Interviewer: The target is a dinitrogenase iron-molybdenum cofactor biosynthesis domain-containing protein: MRHLRLVESTKVHAMKVKIAFATSDRRAVNQHFGAAESFAVYELGESETRLIEVAEFIETAMDGHEGKLAAKVELLGDCAAVYCNAVGASAIQQLLAKGIQPMRVDEGTLIDELLCSLQRSMANEPPVWLAKHLKKQSVGGRFAEDEEWQE

The starting binder is a 122-residue nanobody: QVQLQESGGGLVQPGGSLRLSCAASGFTSGIKAMYWVRQAPGEGREWVSVIITRIGLTYYADSVKGRFTIARDNVKNTLYLLMDSLKSDDTAVYYCAANAASPGRFIIAIHWGQGTQVTVSS

Backbone model:
Amino acid sequence: MRHLRLVESTKVHAMKVKIAFATSDRRAVNQHFGAAESFAVYELGESETRLIEVAEFIETAMDGHEGKLAAKVELLGDCAAVYCNAVGASAIQQLLAKGIQPMRVDEGTLIDELLCSLQRSMANEPPVWLAKHLKKQSVGGRFAEDEEWQE
Amino acid sequence: QVQLQESGGGLVQPGGSLRLSCAASGFTSGIKAMYWVRQAPGEGREWVSVIITRIGLTYYADSVKGRFTIARDNVKNTLYLLMDSLKSDDTAVYYCAANAASPGRFIIAIHWGQGTQVTVSS
Repeated sequence: MRHLRLVESTKVHAMKVKIAFATSDRRAVNQHFGAAESFAVYELGESETRLIEVAEFIETAMDGHEGKLAAKVELLGDCAAVYCNAVGASAIQQLLAKGIQPMRVDEGTLIDELLCSLQRSMANEPPVWLAKHLKKQSVGGRFAEDEEWQE
Repeated sequence: QVQLQESGGGLVQPGGSLRLSCAASGFTSGIKAMYWVRQAPGEGREWVSVIITRIGLTYYADSVKGRFTIARDNVKNTLYLLMDSLKSDDTAVYYCAANAASPGRFIIAIHWGQGTQVTVSS
């Protein structure tokens, strides 16, 4: 059996986005963005989540704020969002400029619960930032013509 | 595993120049960023410069901007720090560091070199 979307191994909507979490233990969001020593990056799909990267950062007392902030933002480059306990105005501006949605949550909020909540919303009412990234994935991905070409 | 080995440090007069090298070995892919970090006697570590390896984007601490240049030779897998117009304030142990994949490809950890001494004295 052949679908219009090519061979049977082709998944029509293998929509995946990357979500970063400022965390020291890979279980809970427990770091401010600017002070975070580590980010856990998950790939979020419709039916699964997968830890794909843990990015560690150098913390130094004498650093210029802008250089460290810029490096963090660049290393999170293709993430749709980053969850943290706090984020300053300069970081918000730089993150939004790179298309990364900053998300503030209470200290101790569980990563698994956030991922589950986001995954559930992908099917119903995704936040605007999530819907935007899912749409980009569809257009720029495999067989985007099949999805975009209705008529 | 990634190993980082610095070289090129030494004694130099104010206004002089040095080139530091950091050879990365034991790792063939997955380096996300490479850094120079320095520590003067009795001081905390000070971030000096970073290069984001995917796009070659570089950043510098204000204290070295315009005097230092970070560069990477992808063929030799070697990081450089070209230091010009050196001042006594630049005296420190200089460390190379890297964000690199660990075994299993899920963890991008920080790897550190052992450091090389730079001394700027008149």

Where do they meet?

Designer: At a target strand spanning Leu51 to Glu56, the following loop with Phe57 and Ile58, and a helix bearing Ala71, Glu74 and Leu75. Numbering is sequential along each chain, with no antibody scheme. Every structure and binding effect here comes from a model's prediction, and nothing is measured.

Interviewer: What does the first candidate, Ile110Leu in CDR3, do?

Designer: Predicted affinity is about the same, so the start remains the running best. Isoleucine rests against target Glu56, Phe57 and Ile58, while leucine keeps only Ile58. Similar size and hydrophobicity may be enough here.

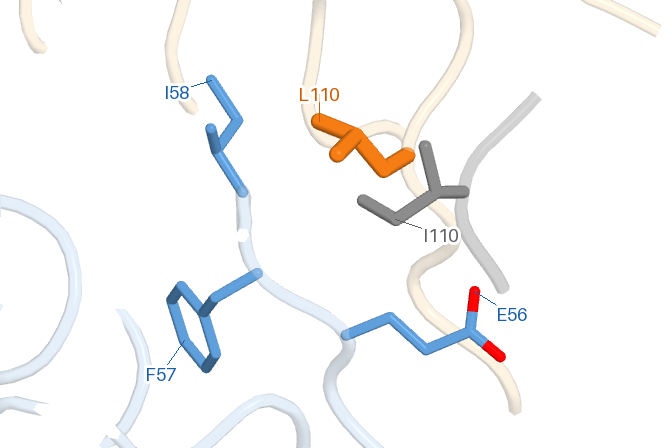
Ile110Leu is shown with the old side chain gray, the new one orange, and target Glu56, Phe57 and Ile58 blue. Each close-up shows one of several predicted models, with close polar atoms joined by dashes; the discussion ignores those that don't recur across predictions.

Interviewer: And Tyr35Ile in CDR1?

Designer: It is expected to hurt badly. Tyrosine lies against target Ile58, and with isoleucine the binder cannot be placed reliably. The shorter, branched side chain may be unable to replace the ring's broad surface.

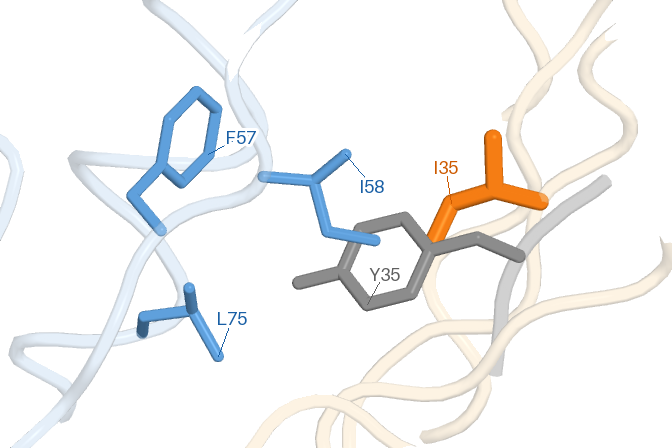
Tyr35Ile is shown with target Phe57, Ile58 and Leu75.

Interviewer: What about Phe106Tyr in CDR3?

Designer: Expected affinity hardly moves, and phenylalanine stays. It touches target Ile52 and forms a backbone hydrogen bond with Val54. Tyrosine loses that bond but spreads across target Leu51, Ile52 and Glu53, perhaps an even trade.

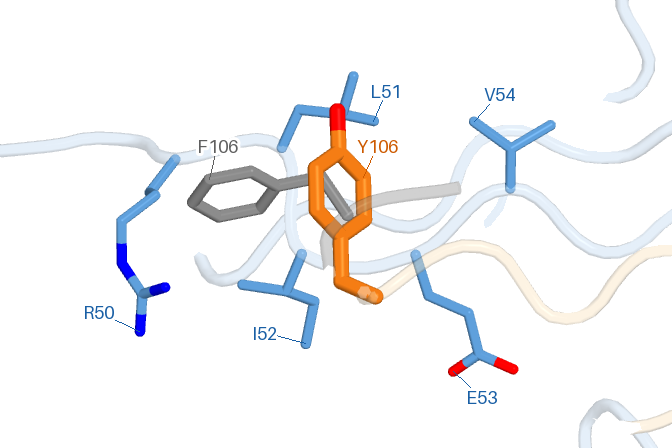
Phe106Tyr appears beside target Arg50 through Val54.

Interviewer: And Phe106Arg?

Designer: This replacement is also predicted to be roughly neutral and is not kept. Arginine still meets target Ile52, presumably through its hydrocarbon stem, but loses the backbone bond and brings its positive charge near target Arg50.

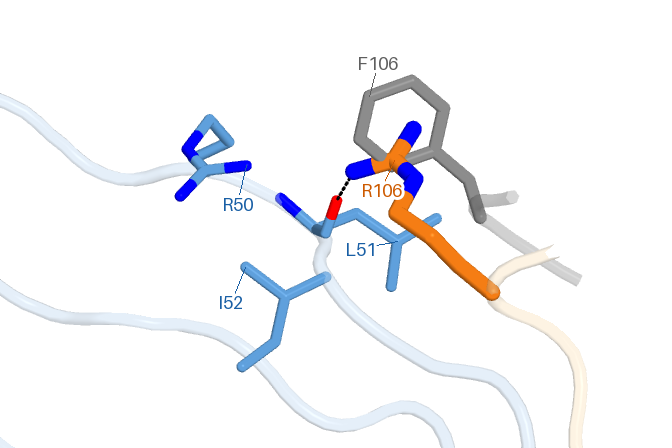
Phe106Arg appears with target Arg50, Leu51 and Ile52.

Interviewer: How does Ile110Arg fare?

Designer: It is predicted to destabilize the complex greatly. No dependable arrangement emerges, but a long, charged side chain probably suits target Phe57 and Ile58 much less than the compact isoleucine lying against them.

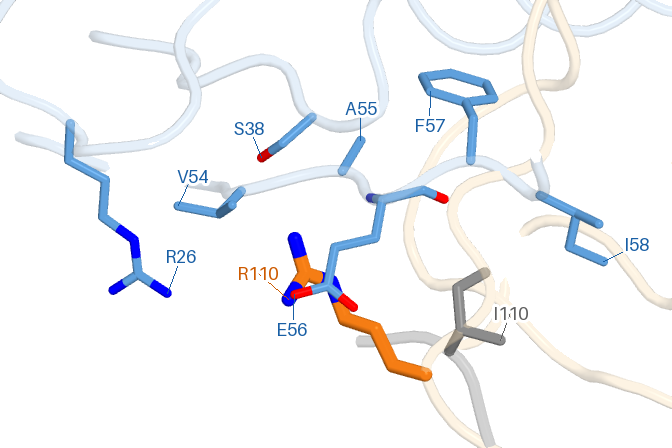
Ile110Arg is laid onto the earlier design's pose, with target residues including Glu56, Phe57 and Ile58.

Interviewer: What happens with Asn99Lys in CDR3?

Designer: It is expected to reduce affinity by a wide margin. Asparagine hydrogen-bonds to the backbone of target Glu56, and with lysine it is unclear how the binder sits. The longer, charged side chain may not fit where the short amide makes its bond.

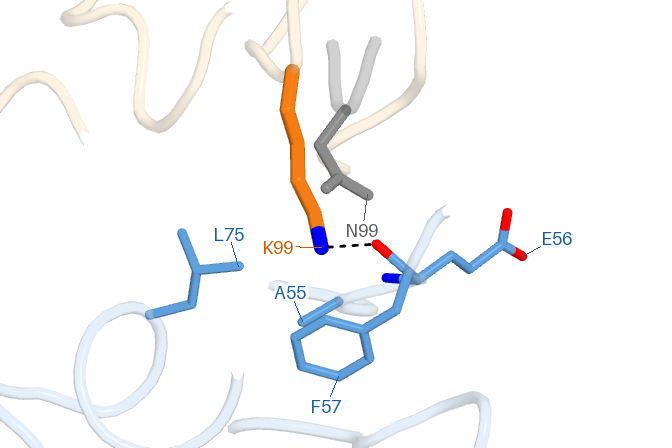
Asn99Lys appears with target Ala55, Glu56, Phe57 and Leu75.

Interviewer: And Ile110Tyr?

Designer: Predicted affinity decreases, and the binder's placement is again uncertain. Since leucine is tolerated, I infer that the patch around target Phe57 and Ile58 prefers a medium aliphatic side chain to a bulky ring or a charge.

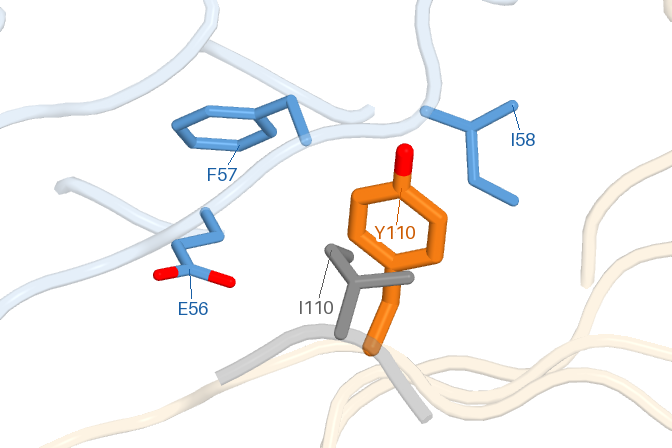
Ile110Tyr is shown with target Glu56, Phe57 and Ile58.

Interviewer: What about its neighbor, Ala109Asp?

Designer: That is expected to reduce affinity. Alanine only grazes target Val54 and Glu56. Aspartate might repel that glutamate, though there is no trustworthy structure to confirm it.

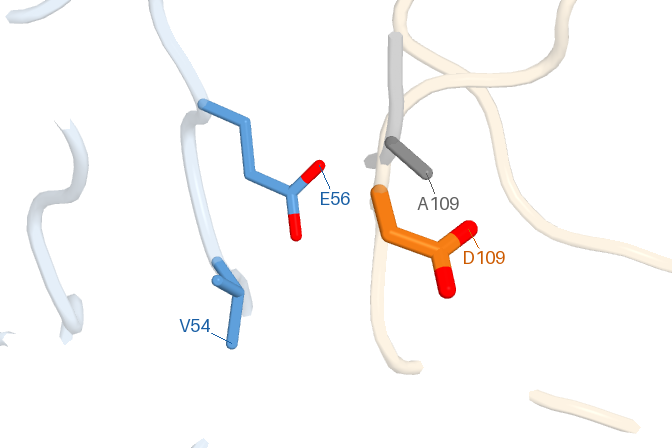
Ala109Asp appears with target Val54 and Glu56.

Interviewer: What does Leu57Ser in CDR2 do?

Designer: It is expected to help, and becomes the running best. Leucine presses against target Glu74, whereas serine scarcely reaches it. The contacts don't explain the gain, but a small polar group may be easier to accommodate beside a carboxylate.

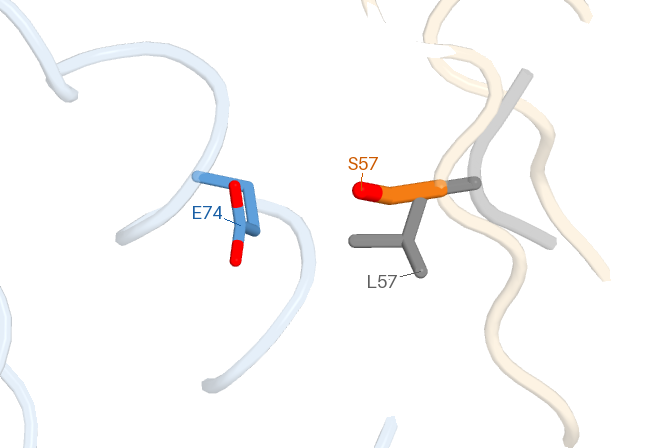
Leu57Ser is shown beside target Glu74.

Interviewer: With that carried forward, what about Ile108Leu in CDR3?

Designer: Predicted affinity is essentially unchanged, so isoleucine stays. Side-chain contact shifts from target Glu53 to Ala55, while the backbone hydrogen bonds to Val54 and Glu56 persist. That strand-like pairing may matter more than where the side chain branches.

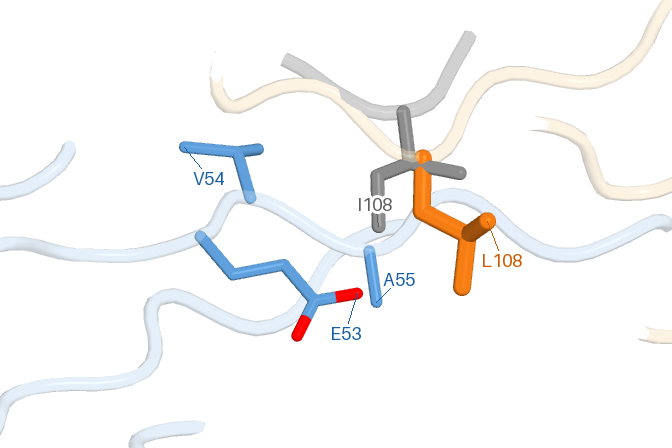
Ile108Leu appears with target Glu53, Val54 and Ala55.

Interviewer: And Ser57Tyr?

Designer: Predicted affinity decreases sharply, so serine is retained. Like serine, tyrosine only brushes target Glu74, and it adds a faint touch on Lys98. Elsewhere, binder Phe106 loses its packing against target Ile52. The cause is unclear, although the order of serine, leucine and tyrosine suggests that bulk is costly here.

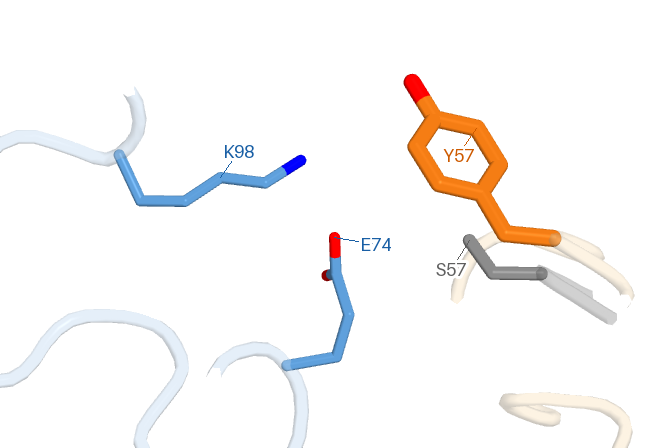
Ser57Tyr is shown with target Glu74 and Lys98.

Interviewer: How does Lys32Arg in CDR1 fare?

Designer: It is predicted to stabilize the complex and joins Ser57 in the running best. Lysine pairs with target Glu53 in the starting design, but by this stage merely skims Leu75. Arginine makes the salt bridge and also lies against that leucine, plausibly thanks to its longer reach. Binder Ile52, Ile55 and Ser57 gain contacts with target Glu74 too.

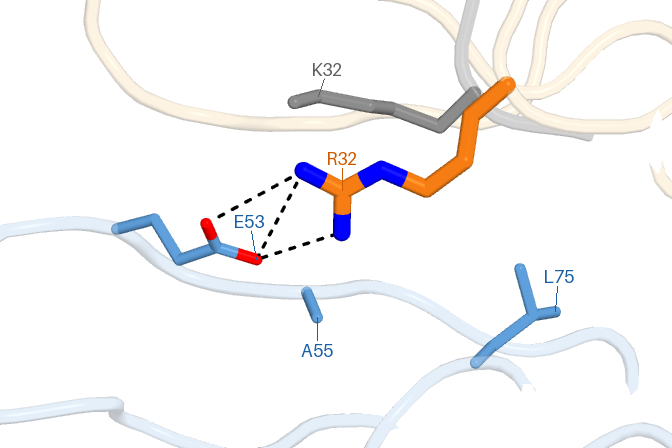
Lys32Arg appears with target Glu53, Ala55 and Leu75.

Interviewer: What does Phe106Arg do on this background?

Designer: Here it is expected to hurt, and is set aside. Phenylalanine touches the target strand only lightly in this model, while arginine contacts Leu51 and Ile52 and hydrogen-bonds to the backbone of Leu51 and Val54. However, binder Ser57 loses its hydrogen bond to target Glu74, and binder Arg32 trades packing against target Leu75 for a bond to its backbone. Those shifts may outweigh the local gains, so a replacement's neutrality need not carry over between backgrounds.

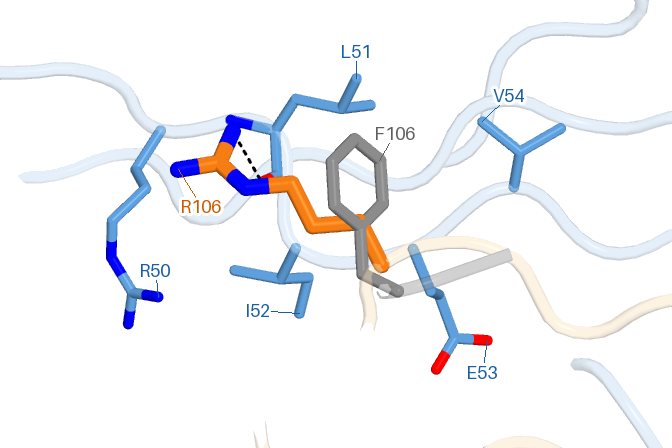
Phe106Arg is shown with target Arg50 through Val54.

Interviewer: And Ile55Ser in CDR2?

Designer: It is expected to enhance affinity and enters the running best. Isoleucine leans on target Glu74, whereas serine hydrogen-bonds to it. A hydroxyl probably suits that acidic group better than hydrocarbon does, even though binder Tyr59 loses its packing there.

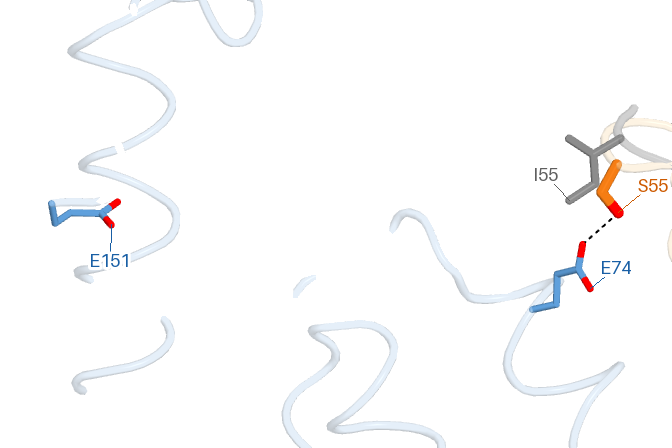
Ile55Ser appears with target Glu74 and Glu151.

Interviewer: What about Phe106Gly?

Designer: Predicted affinity decreases steeply. In the running best, phenylalanine covers target Leu51 through Val54. Glycine keeps the backbone bond to Val54 but gives up all that packing, and may also loosen CDR3.

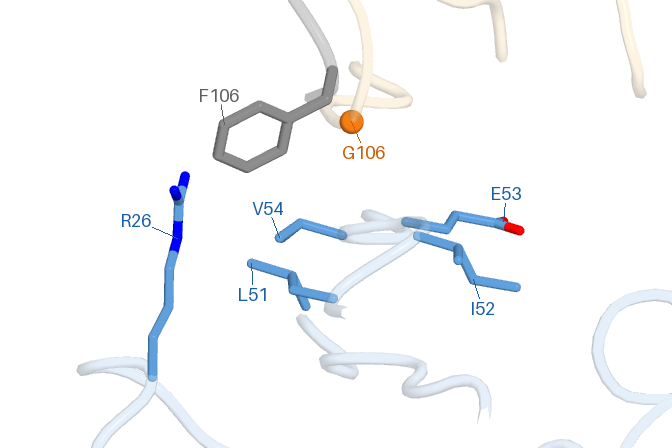
Phe106Gly is shown with target Arg26 and Leu51 through Val54.

Interviewer: And Val50Tyr in CDR2?

Designer: It is predicted to destabilize the complex severely. Valine just reaches target Ala71, and the tyrosine candidate has no reliable binding geometry. There may be too little room for a ring against the helix.

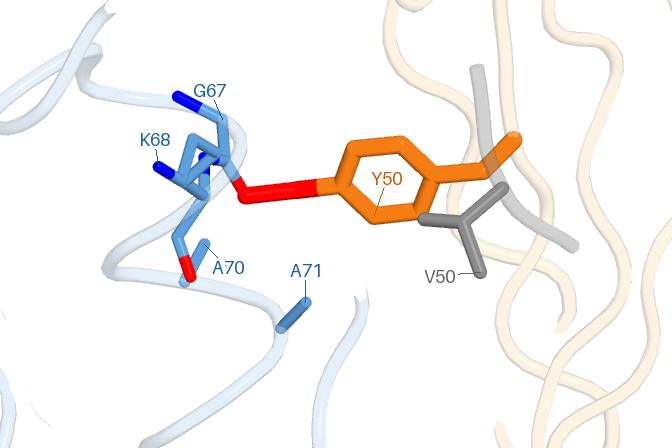
Val50Tyr appears with target Gly67, Lys68, Ala70 and Ala71.

Interviewer: Which candidate ranks highest overall?

Designer: The one combining Lys32Arg, Ile55Ser and Leu57Ser, which is predicted to bind far better than the start: QVQLQESGGGLVQPGGSLRLSCAASGFTSGIRAMYWVRQAPGEGREWVSVIITRSGSTYYADSVKGRFTIARDNVKNTLYLLMDSLKSDDTAVYYCAANAASPGRFIIAIHWGQGTQVTVSS

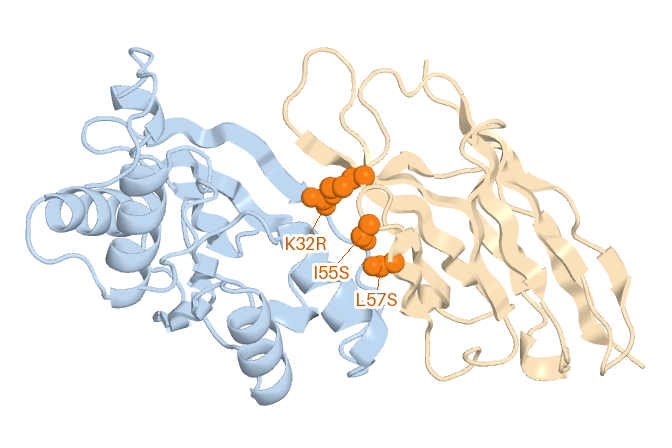
The whole final complex has the target pale blue and the binder pale orange, with side chains that differ from the start as orange spheres.

Interviewer: What does this target want from a binder?

Designer: The predictions favor a CDR3 that pairs with the target strand through the backbones of Phe106 and Ile108, with binder Asn99 hydrogen-bonding to the backbone of target Glu56. Binder position 106 does best with an aromatic ring, and 108 and 110 accept isoleucine or leucine. Binder Tyr35, Trp47, Ile110 and Trp112 give target Ile58 a hydrophobic surround.

At the acidic sites, they favor binder Arg32 facing target Glu53, and small hydrogen-bonding side chains at binder 55 and 57 facing target Glu74. In the binder, they argue against bulk at 50 or 57, isoleucine at 35, lysine at 99, glycine or arginine at 106, aspartate at 109, and arginine or tyrosine at 110.